Scientist: The target is calpastatin, from bacteria: MPEASGDPYDLNRFVEAQDLIYARAAAELAAGCKRSHWMWFVFPQIEGLGKSETAQRYAIRSLDEARAYLDHPLLGVRLKECIGLVNEVEGRSAHEIFGSPDDLKFHSSMTLFAAAAPQEPLFADALRKYFDGRRDPLTLAALSGSGENLLNR

The starting minibinder is: SSEFDREKAEEVVKILKKLWNQVLELLSIQSKLKSKIERYKVELQIIALLKKRTFWKRILRALGFSSEGVEDWESEELKKLNEKIAKENQ

Predicted complex (target, then binder):
């Protein structure tokens, strides 16, 4: 399969989605105020949490895909840049920065990538700063395969 | 024999046209890649400016100064970079 040799997870879907909006997303994060619609493909979460077509298209299906995302020369760099900008925001909660329900998507995304790359402190730092170090239980359940799926109802 | 030579010449022309179309396609791909590289360079400049603002807001606050108005720093440069990236998307 041609895609298996070059892009087995079709990570290009994230590259294309970010192509025209990445600088705007970064500026909104630096300002501590998300204003436009980019959450699904800038801070992706584990499959099974969202039901919309967009949520399903940009869902990460496994820890192996999350690791491939982090190893991607563009996407991994961008994710770490965005987290660095968010972690430098002062005096605002995740809810104030992202609103509802995007604050929950941020929690899920940081939990996923912390599990994928525990050696990378940025994800754990975000969880510590914005969520008291708590992991998202829905993401953990999805990763363990326990079958608990409250968001898909 | 001049009919045969004409047919061979026509075949060569078809091959050359096919090769030329392949060259044009490769040049188009090269142009699209160059445009993506330029957009990425502009994005890096934008991110660097945003990080500079965030850093100085933190420093000013730590030293007991107001960090109000830091978002205005280099606003014209940021505007120019945003305009440049908009042109690259066309």
């Amino acid at each position: 399969m041609p895609e298996a040799s070059g892009d087995p997870y079709d990570l290009n879907r994230f590259v294309e989605a970010q192509d025209l909006i990445y600088a705007r997303a970064a500026a909104e994060l630096a300002a501590g105020c998300k204003r436009s619609h980019w959450m699904w493909f800038v801070f992706p979460q584990i499959e099974g949490l969202g039901k919309s077509e967009t949520a399903q298209r940009y869902a990460i299906r496994s820890l192996d895909e999350a690791r491939a995302y982090l190893d991607h020369p563009l996407l991994g760099v961008r994710l770490k840049e965005c987290i660095g900008l968010v972690n430098e925001v002062e005096g605002r909660s995740a809810h104030e920065i992202f609103g509802s329900p995007d604050d929950l998507k941020f929690h899920s995304s940081m939990t996923l990538f912390a599990a994928a790359a525990p050696q990378e402190p940025l994800f754990a730092d975000a969880l510590r700063k914005y969520f008291d170090g708590r992991r998202d239980p829905l993401t953990l359940a999805a990763l363990s395969g326990s079958g608990e799926n409250l968001l898909n109802r | 024999s001049s009919e045969f030579d004409r047919e061979k010449a026509e075949e060569v022309v078809k091959i050359l046209k096919k090769l030329w179309n392949q060259v044009l396609e490769l040049l188009s791909i090269q142009s699209k890649l160059k445009s993506k590289i330029e957009r990425y360079k502009v994005e890096l400049q934008i991110i660097a400016l945003l990080k500079k603002r965030t850093f100085w807001k933190r420093i000013l606050r730590a030293l007991g100064f107001s960090s109000e108005g830091v978002e205005d720093w280099e606003s014209e440069e940021l505007k120019k970079l945003n305009e440049k990236i908009a042109k690259e998307n066309q």

Colleague: Every structure and binding effect we discuss is a computed prediction, not a measurement.

Scientist: I only have budget for variants predicted to improve binding. Does the binder's L50->V/R61->K qualify?

Colleague: It doesn't; predicted binding goes down. Both mutations in helix 2 shorten a side chain while keeping its character. Neither design docks convincingly, so contacts can't explain the drop. The starting design remains the incumbent, our best so far.

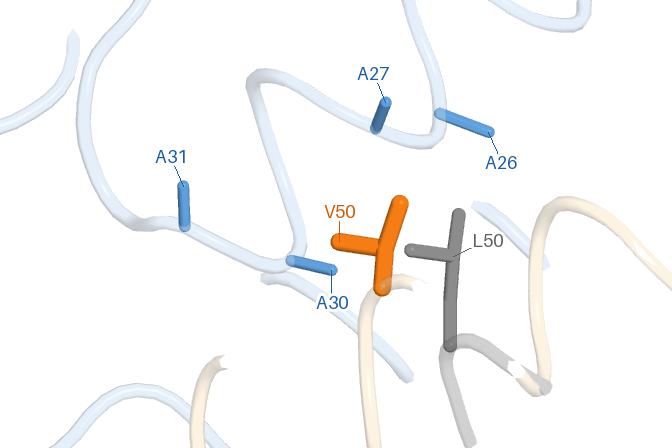
L50->V near target A26, A27, A30 and A31, with the old side chain gray, the new one orange and target residues blue. These views use one predicted model apiece and draw its polar contacts as dashes; the text follows the consensus of the predictions, so the two can differ.

Scientist: Does E68->R render the binder less effective in the predictions?

Colleague: Yes, less effective. It swaps a negative charge for a positive one in helix 3, but there is still no reliable pose to interpret. We drop it.

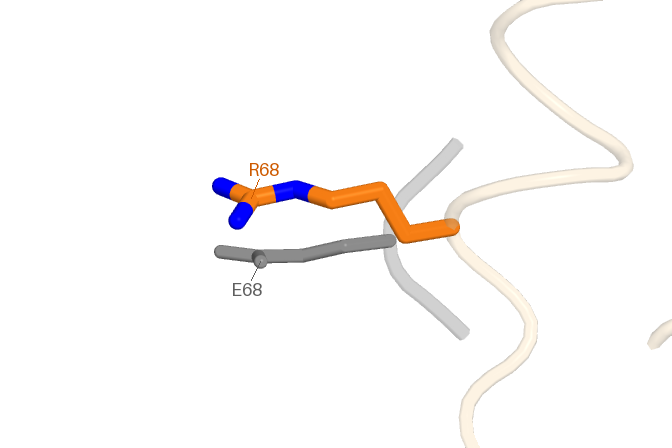
E68->R, with no target residue close enough to draw.

Scientist: How does E68->R/N82->Q fare against the incumbent?

Colleague: Far better, as modelled, and it becomes the incumbent. A credible pose appears, although in helix 3 R68 makes no lasting contact and the longer amide, Q82, only grazes target A27. That hardly explains the gain. Since E68->R alone fared worse, N82->Q makes the difference here, but it may need R68 alongside it.

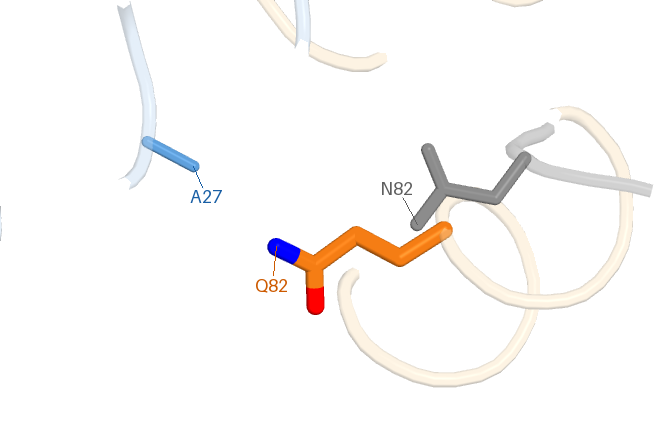
N82->Q beside target A27.

Scientist: Would I47->L be expected to raise or lower binding?

Colleague: Lower it, and sharply. In the incumbent, I47 on helix 2 rests against the ring of target Y22; with leucine, the pose becomes uncertain. The two are equally large but branch at different carbons, so shape probably matters here.

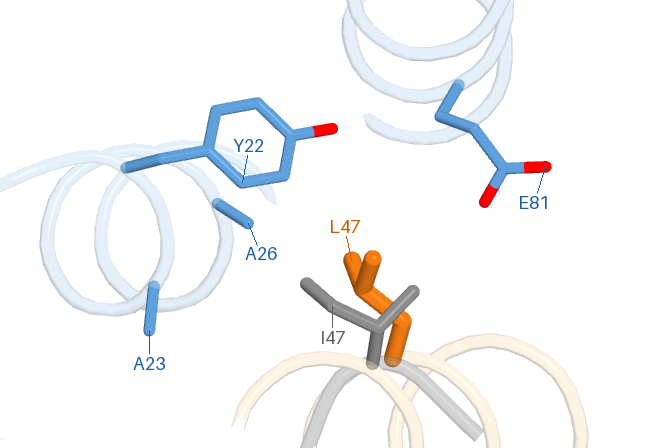
I47->L near target Y22, A23, A26 and E81.

Scientist: Does I47->M qualify as a predicted improvement?

Colleague: It doesn't; computed binding falls, though less than with leucine. Methionine keeps the contact with target Y22 and also reaches A26 and E81. Elsewhere, binder R58 gains a salt bridge to target E88, while binder Y40 loses its hydrogen bond to target D19. A flexible chain may adapt better than leucine without matching isoleucine's fit.

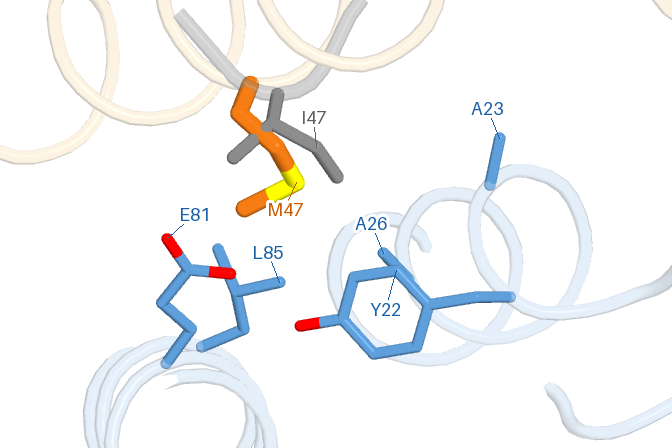
I47->M near target Y22, A23, A26, E81 and L85.

Scientist: Is S75->A/K79->R predicted to make the binder less effective?

Colleague: Yes, much less. It removes a hydroxyl and exchanges one positive side chain for another in helix 3. Neither original residue touches the target consistently in the incumbent, so the contacts don't tell us why the docking becomes unreliable.

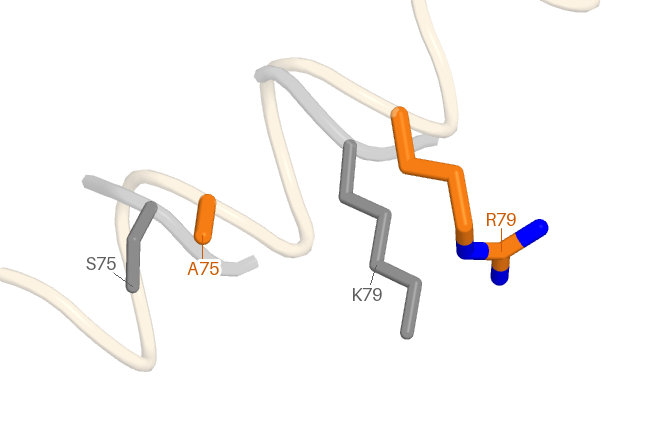
S75->A/K79->R, with no target residue within drawing range.

Scientist: How does S67->T compare?

Colleague: It is predicted to fare worse. S67, on helix 3, hydrogen-bonds to target E90, whereas threonine holds no steady contact. Its extra methyl may keep the hydroxyl from lining up. Binder R58 again picks up a salt bridge to target E88, but that apparently doesn't compensate.

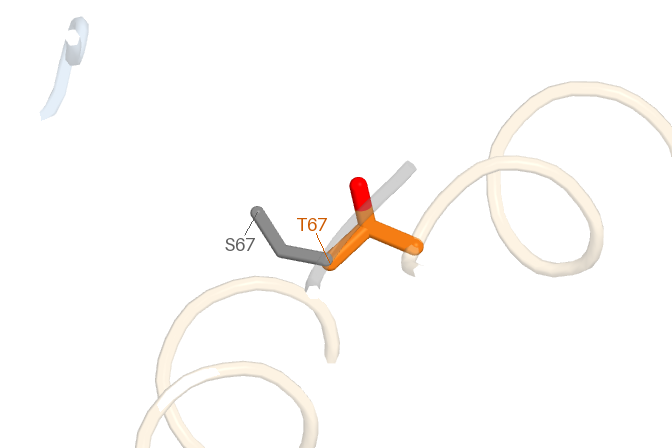
S67->T, with the old binder laid onto the new pose and no target residue close enough to draw.

Scientist: Should E43->A/K51->D raise or lower predicted binding?

Colleague: Lower it greatly, leaving no dependable pose. On helix 2, E43 lies against target Y22 and forms a salt bridge with target R78, while K51 pairs with target E81. Alanine can't form the first bridge, and aspartate would face a like charge in place of the second. Either could be responsible.

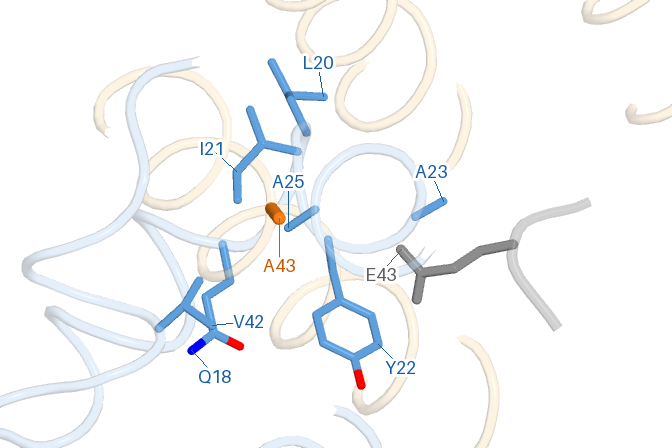
E43->A, laid onto the earlier design's pose, near target L20, I21, Y22 and A23.

Scientist: Would I47->A/K57->S earn a place in my budget?

Colleague: No; predicted binding drops steeply, and the pose is in doubt. Alanine removes most of the surface that I47 offers target Y22. Serine is probably too short to keep the hydrogen bond from K57, also on helix 2, to the backbone of target E88. We can't separate the two effects.

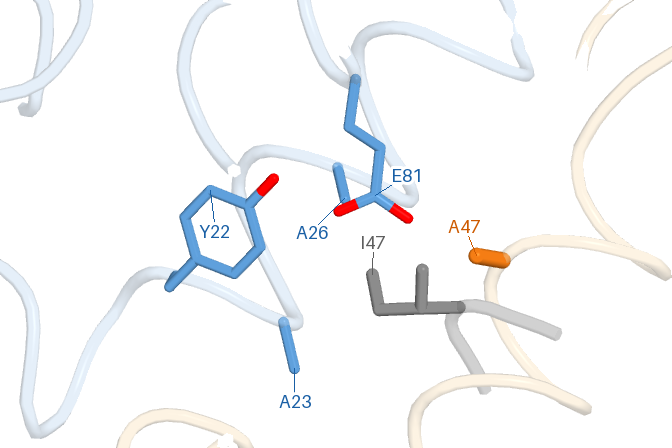
I47->A near target Y22, A23, A26 and E81.

Scientist: Does E43->D weaken the binder in the model?

Colleague: Yes, greatly, and it no longer docks reliably. Aspartate keeps the charge but is one methylene shorter. That suggests E43 needs its full length to lie along target Y22 and still reach R78.

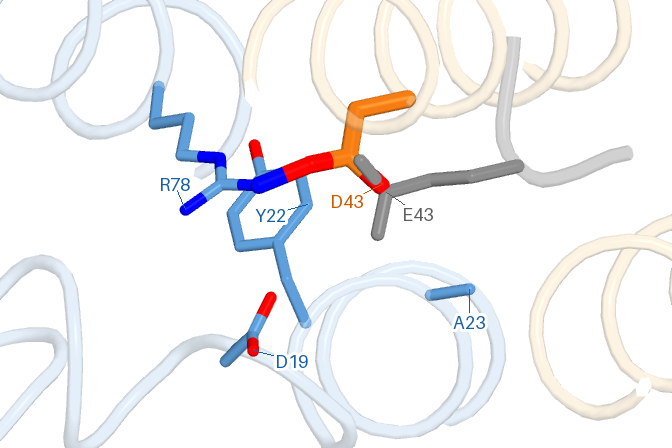
E43->D near target D19, Y22, A23 and R78.

Scientist: How does R39->Q/R58->L fare?

Colleague: Far worse by prediction, with no settled pose. Both arginines sit on helix 2: R39 forms a salt bridge with target D19 and touches L20, while R58 leans on target E88. Removing positive charge beside these acids is a plausible cause, though neither mutation is tested alone.

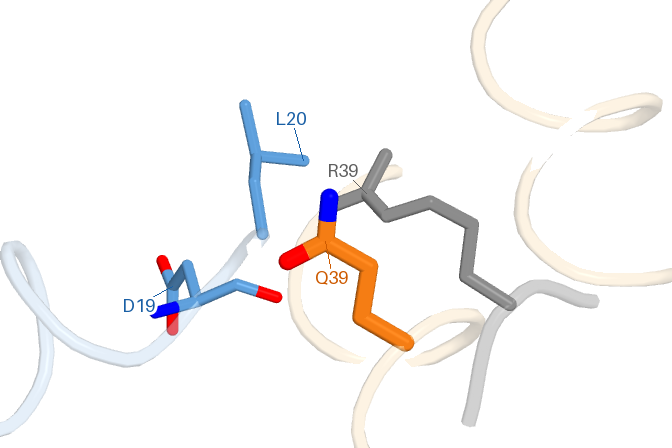
R39->Q beside target D19 and L20.

Scientist: Which way would K36->L/E43->N be expected to move binding?

Colleague: Far down, and the docking turns uncertain. K36, on helix 2, only brushes target D19. Asparagine at 43 has neither glutamate's reach nor its charge for target R78. That fits the other trials at 43, although K36->L may contribute.

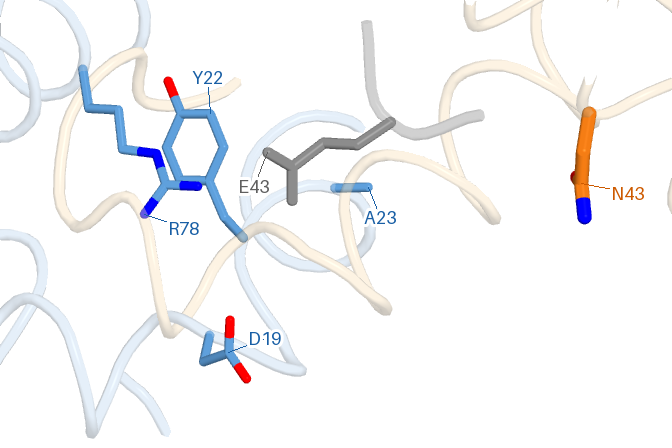
E43->N, laid onto the earlier design's pose, near target D19, Y22, A23 and R78.

Scientist: Does R61->K on its own qualify as a predicted gain?

Colleague: It doesn't; modelled binding falls a long way, and the pose is no longer trustworthy. R61, on helix 2, forms salt bridges with target E88 and E90. Lysine keeps the charge, but arginine's longer reach and broad guanidinium group probably let it engage both acids together.

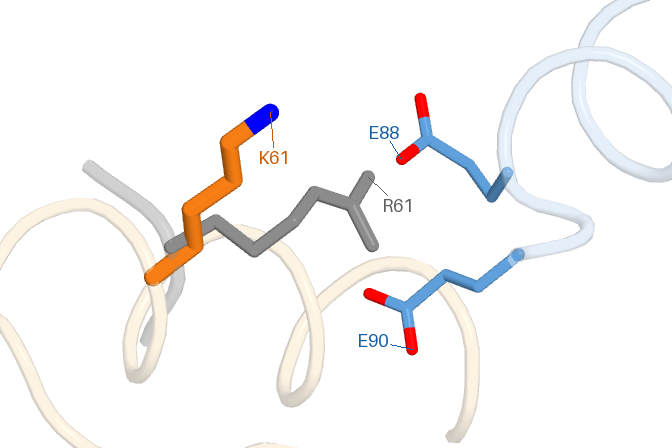
R61->K, laid onto the earlier design's pose, beside target E88 and E90.

Scientist: Is the binder expected to be less effective with L50->V/R61->H?

Colleague: Yes, far less, with no clear docking. L50 covers target A26, A27 and A30, a patch of small side chains that the shorter valine may not reach. Histidine is short and mostly uncharged, so it is an unlikely stand-in for R61 at target E88 and E90. Changing 61 alone was already costly, so valine's share is unknown.

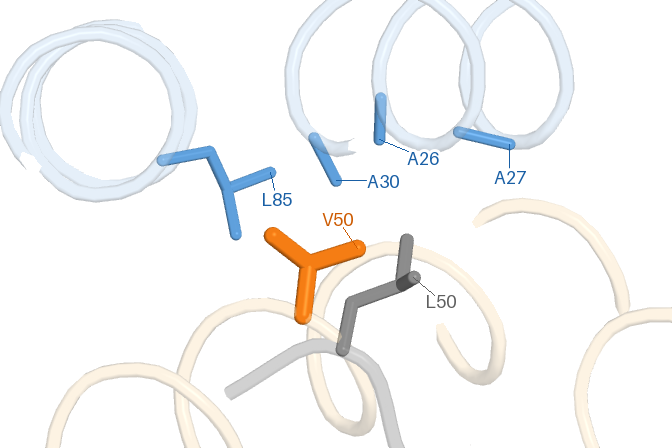
L50->V, laid onto the earlier design's pose, near target A26, A27, A30 and L85.

Scientist: How does T54->I/A62->G compare with the incumbent?

Colleague: It fares far worse in the predictions and lacks a convincing pose. On helix 2, T54 sits against target E88, while A62 has no regular contact. Isoleucine might be too bulky, or glycine might loosen the helix; this trial can't distinguish them.

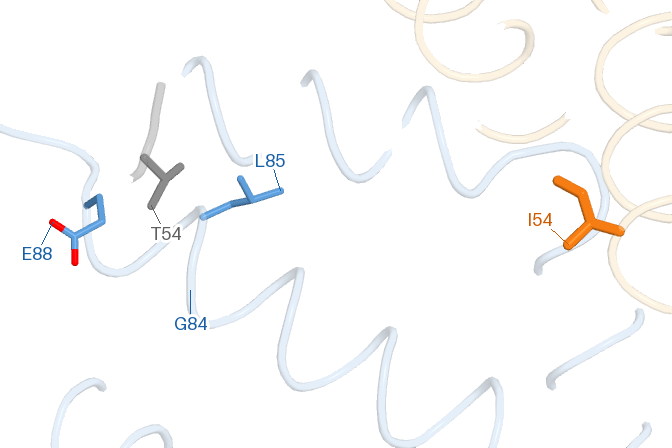
T54->I near target G84, L85 and E88.

Scientist: Would T54->V be expected to raise or lower binding?

Colleague: Raise it substantially, and it becomes the incumbent. Valine replaces threonine's hydroxyl with a methyl at nearly the same size, and still sits against target E88. The pose shifts: on helix 1, W20 now meets target A27 and A31, and L27 meets target A23. Binder Y40 loses its hydrogen bond to target D19, L50 leaves target A30, and N89 leaves target L20. My inference is that a compact nonpolar group at 54 helps the binder seat itself with helix 1 engaged.

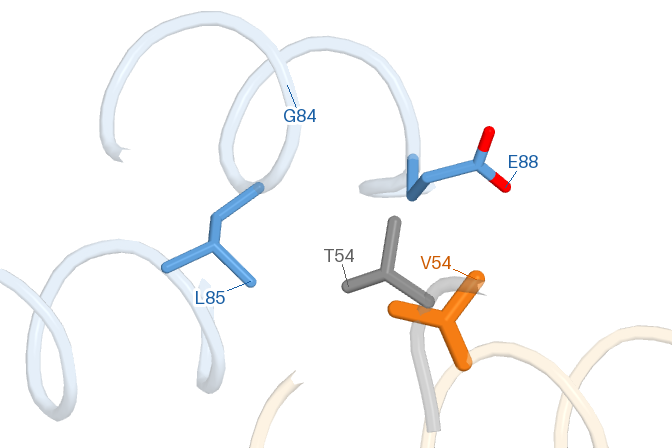
T54->V near target G84, L85 and E88.

Scientist: Does Q30->A make my budget, going by the predictions?

Colleague: It doesn't; predicted binding is about flat, so Q30 stays. This helix 1 glutamine only skims target A23, and alanine makes no persistent contact. The side chain seems to contribute little.

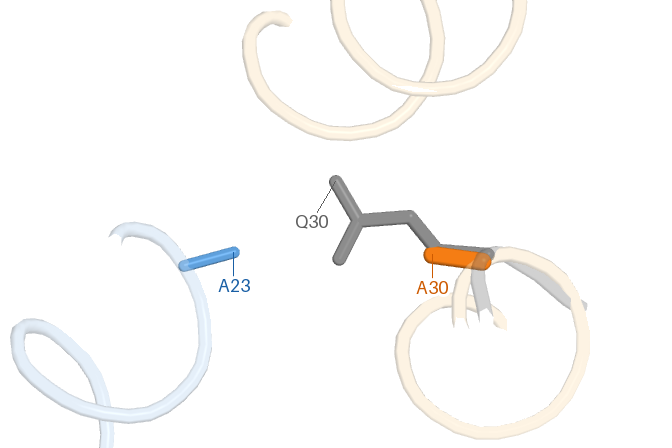
Q30->A beside target A23.

Scientist: Does K51->R/R68->Q reduce predicted effectiveness?

Colleague: No; it is about equally effective, and the incumbent stays. K51 now barely reaches target E81, whereas arginine forms a salt bridge with it. Q68 keeps R68's hydrogen bond to the backbone of target G91, giving up the salt bridge to target E96 but escaping the like charge of target R92. Binder I46 and L50 also lose contact with target A23 and A27, respectively. The gains and losses may cancel.

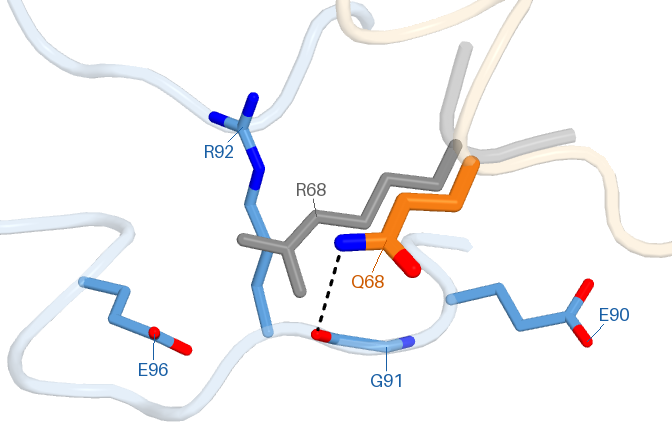
R68->Q near target E90, G91, R92 and E96.

Scientist: Which design comes out best overall?

Colleague: The one carrying E68->R/N82->Q/T54->V, which is predicted to bind far better than the start and has a confidently modelled interface. Its sequence is: SSEFDREKAEEVVKILKKLWNQVLELLSIQSKLKSKIERYKVELQIIALLKKRVFWKRILRALGFSSRGVEDWESEELKKLQEKIAKENQ

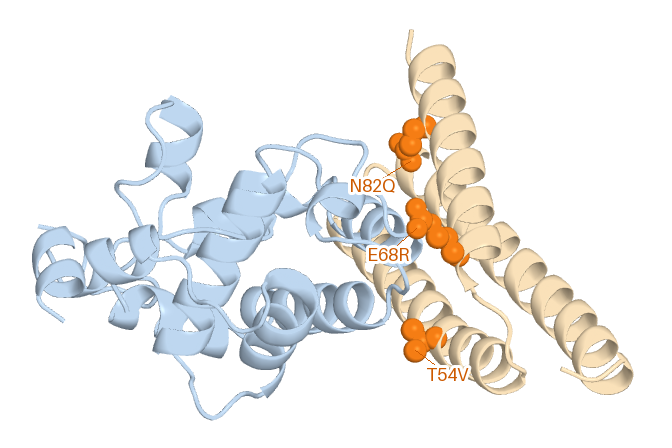
The final complex, with the target pale blue, the binder pale orange and side chains that differ from the start as orange spheres.

Scientist: So what does this target want from a binder?

Colleague: The predictions favor a nonpolar center flanked by long charged side chains, mostly on helix 2. Binder I47 fits against target Y22, while I46, L50, W20, L27 and L78 cover the alanine-rich face around target A23, A26, A27 and A31. Position 54 prefers valine to threonine beside target E88.

At one end, binder R39 pairs with target D19, and E43 with target R78. At the other, binder R58 pairs with target E88, and R61 with E88 and E90. On helix 3, binder R68 and D72 meet target E96 and R92, S75 hydrogen-bonds to target R35, and Q82 rests against target R24. Several of these residues are never varied alone, so their individual importance is uncertain.

Positions 30, 51 and 68 appear more forgiving, the last two tested together. The predictions argue against shortening E43, reshaping I47, adding a methyl to S67 or trading R61 for lysine: at those positions, similar chemistry seems insufficient without the same reach and shape.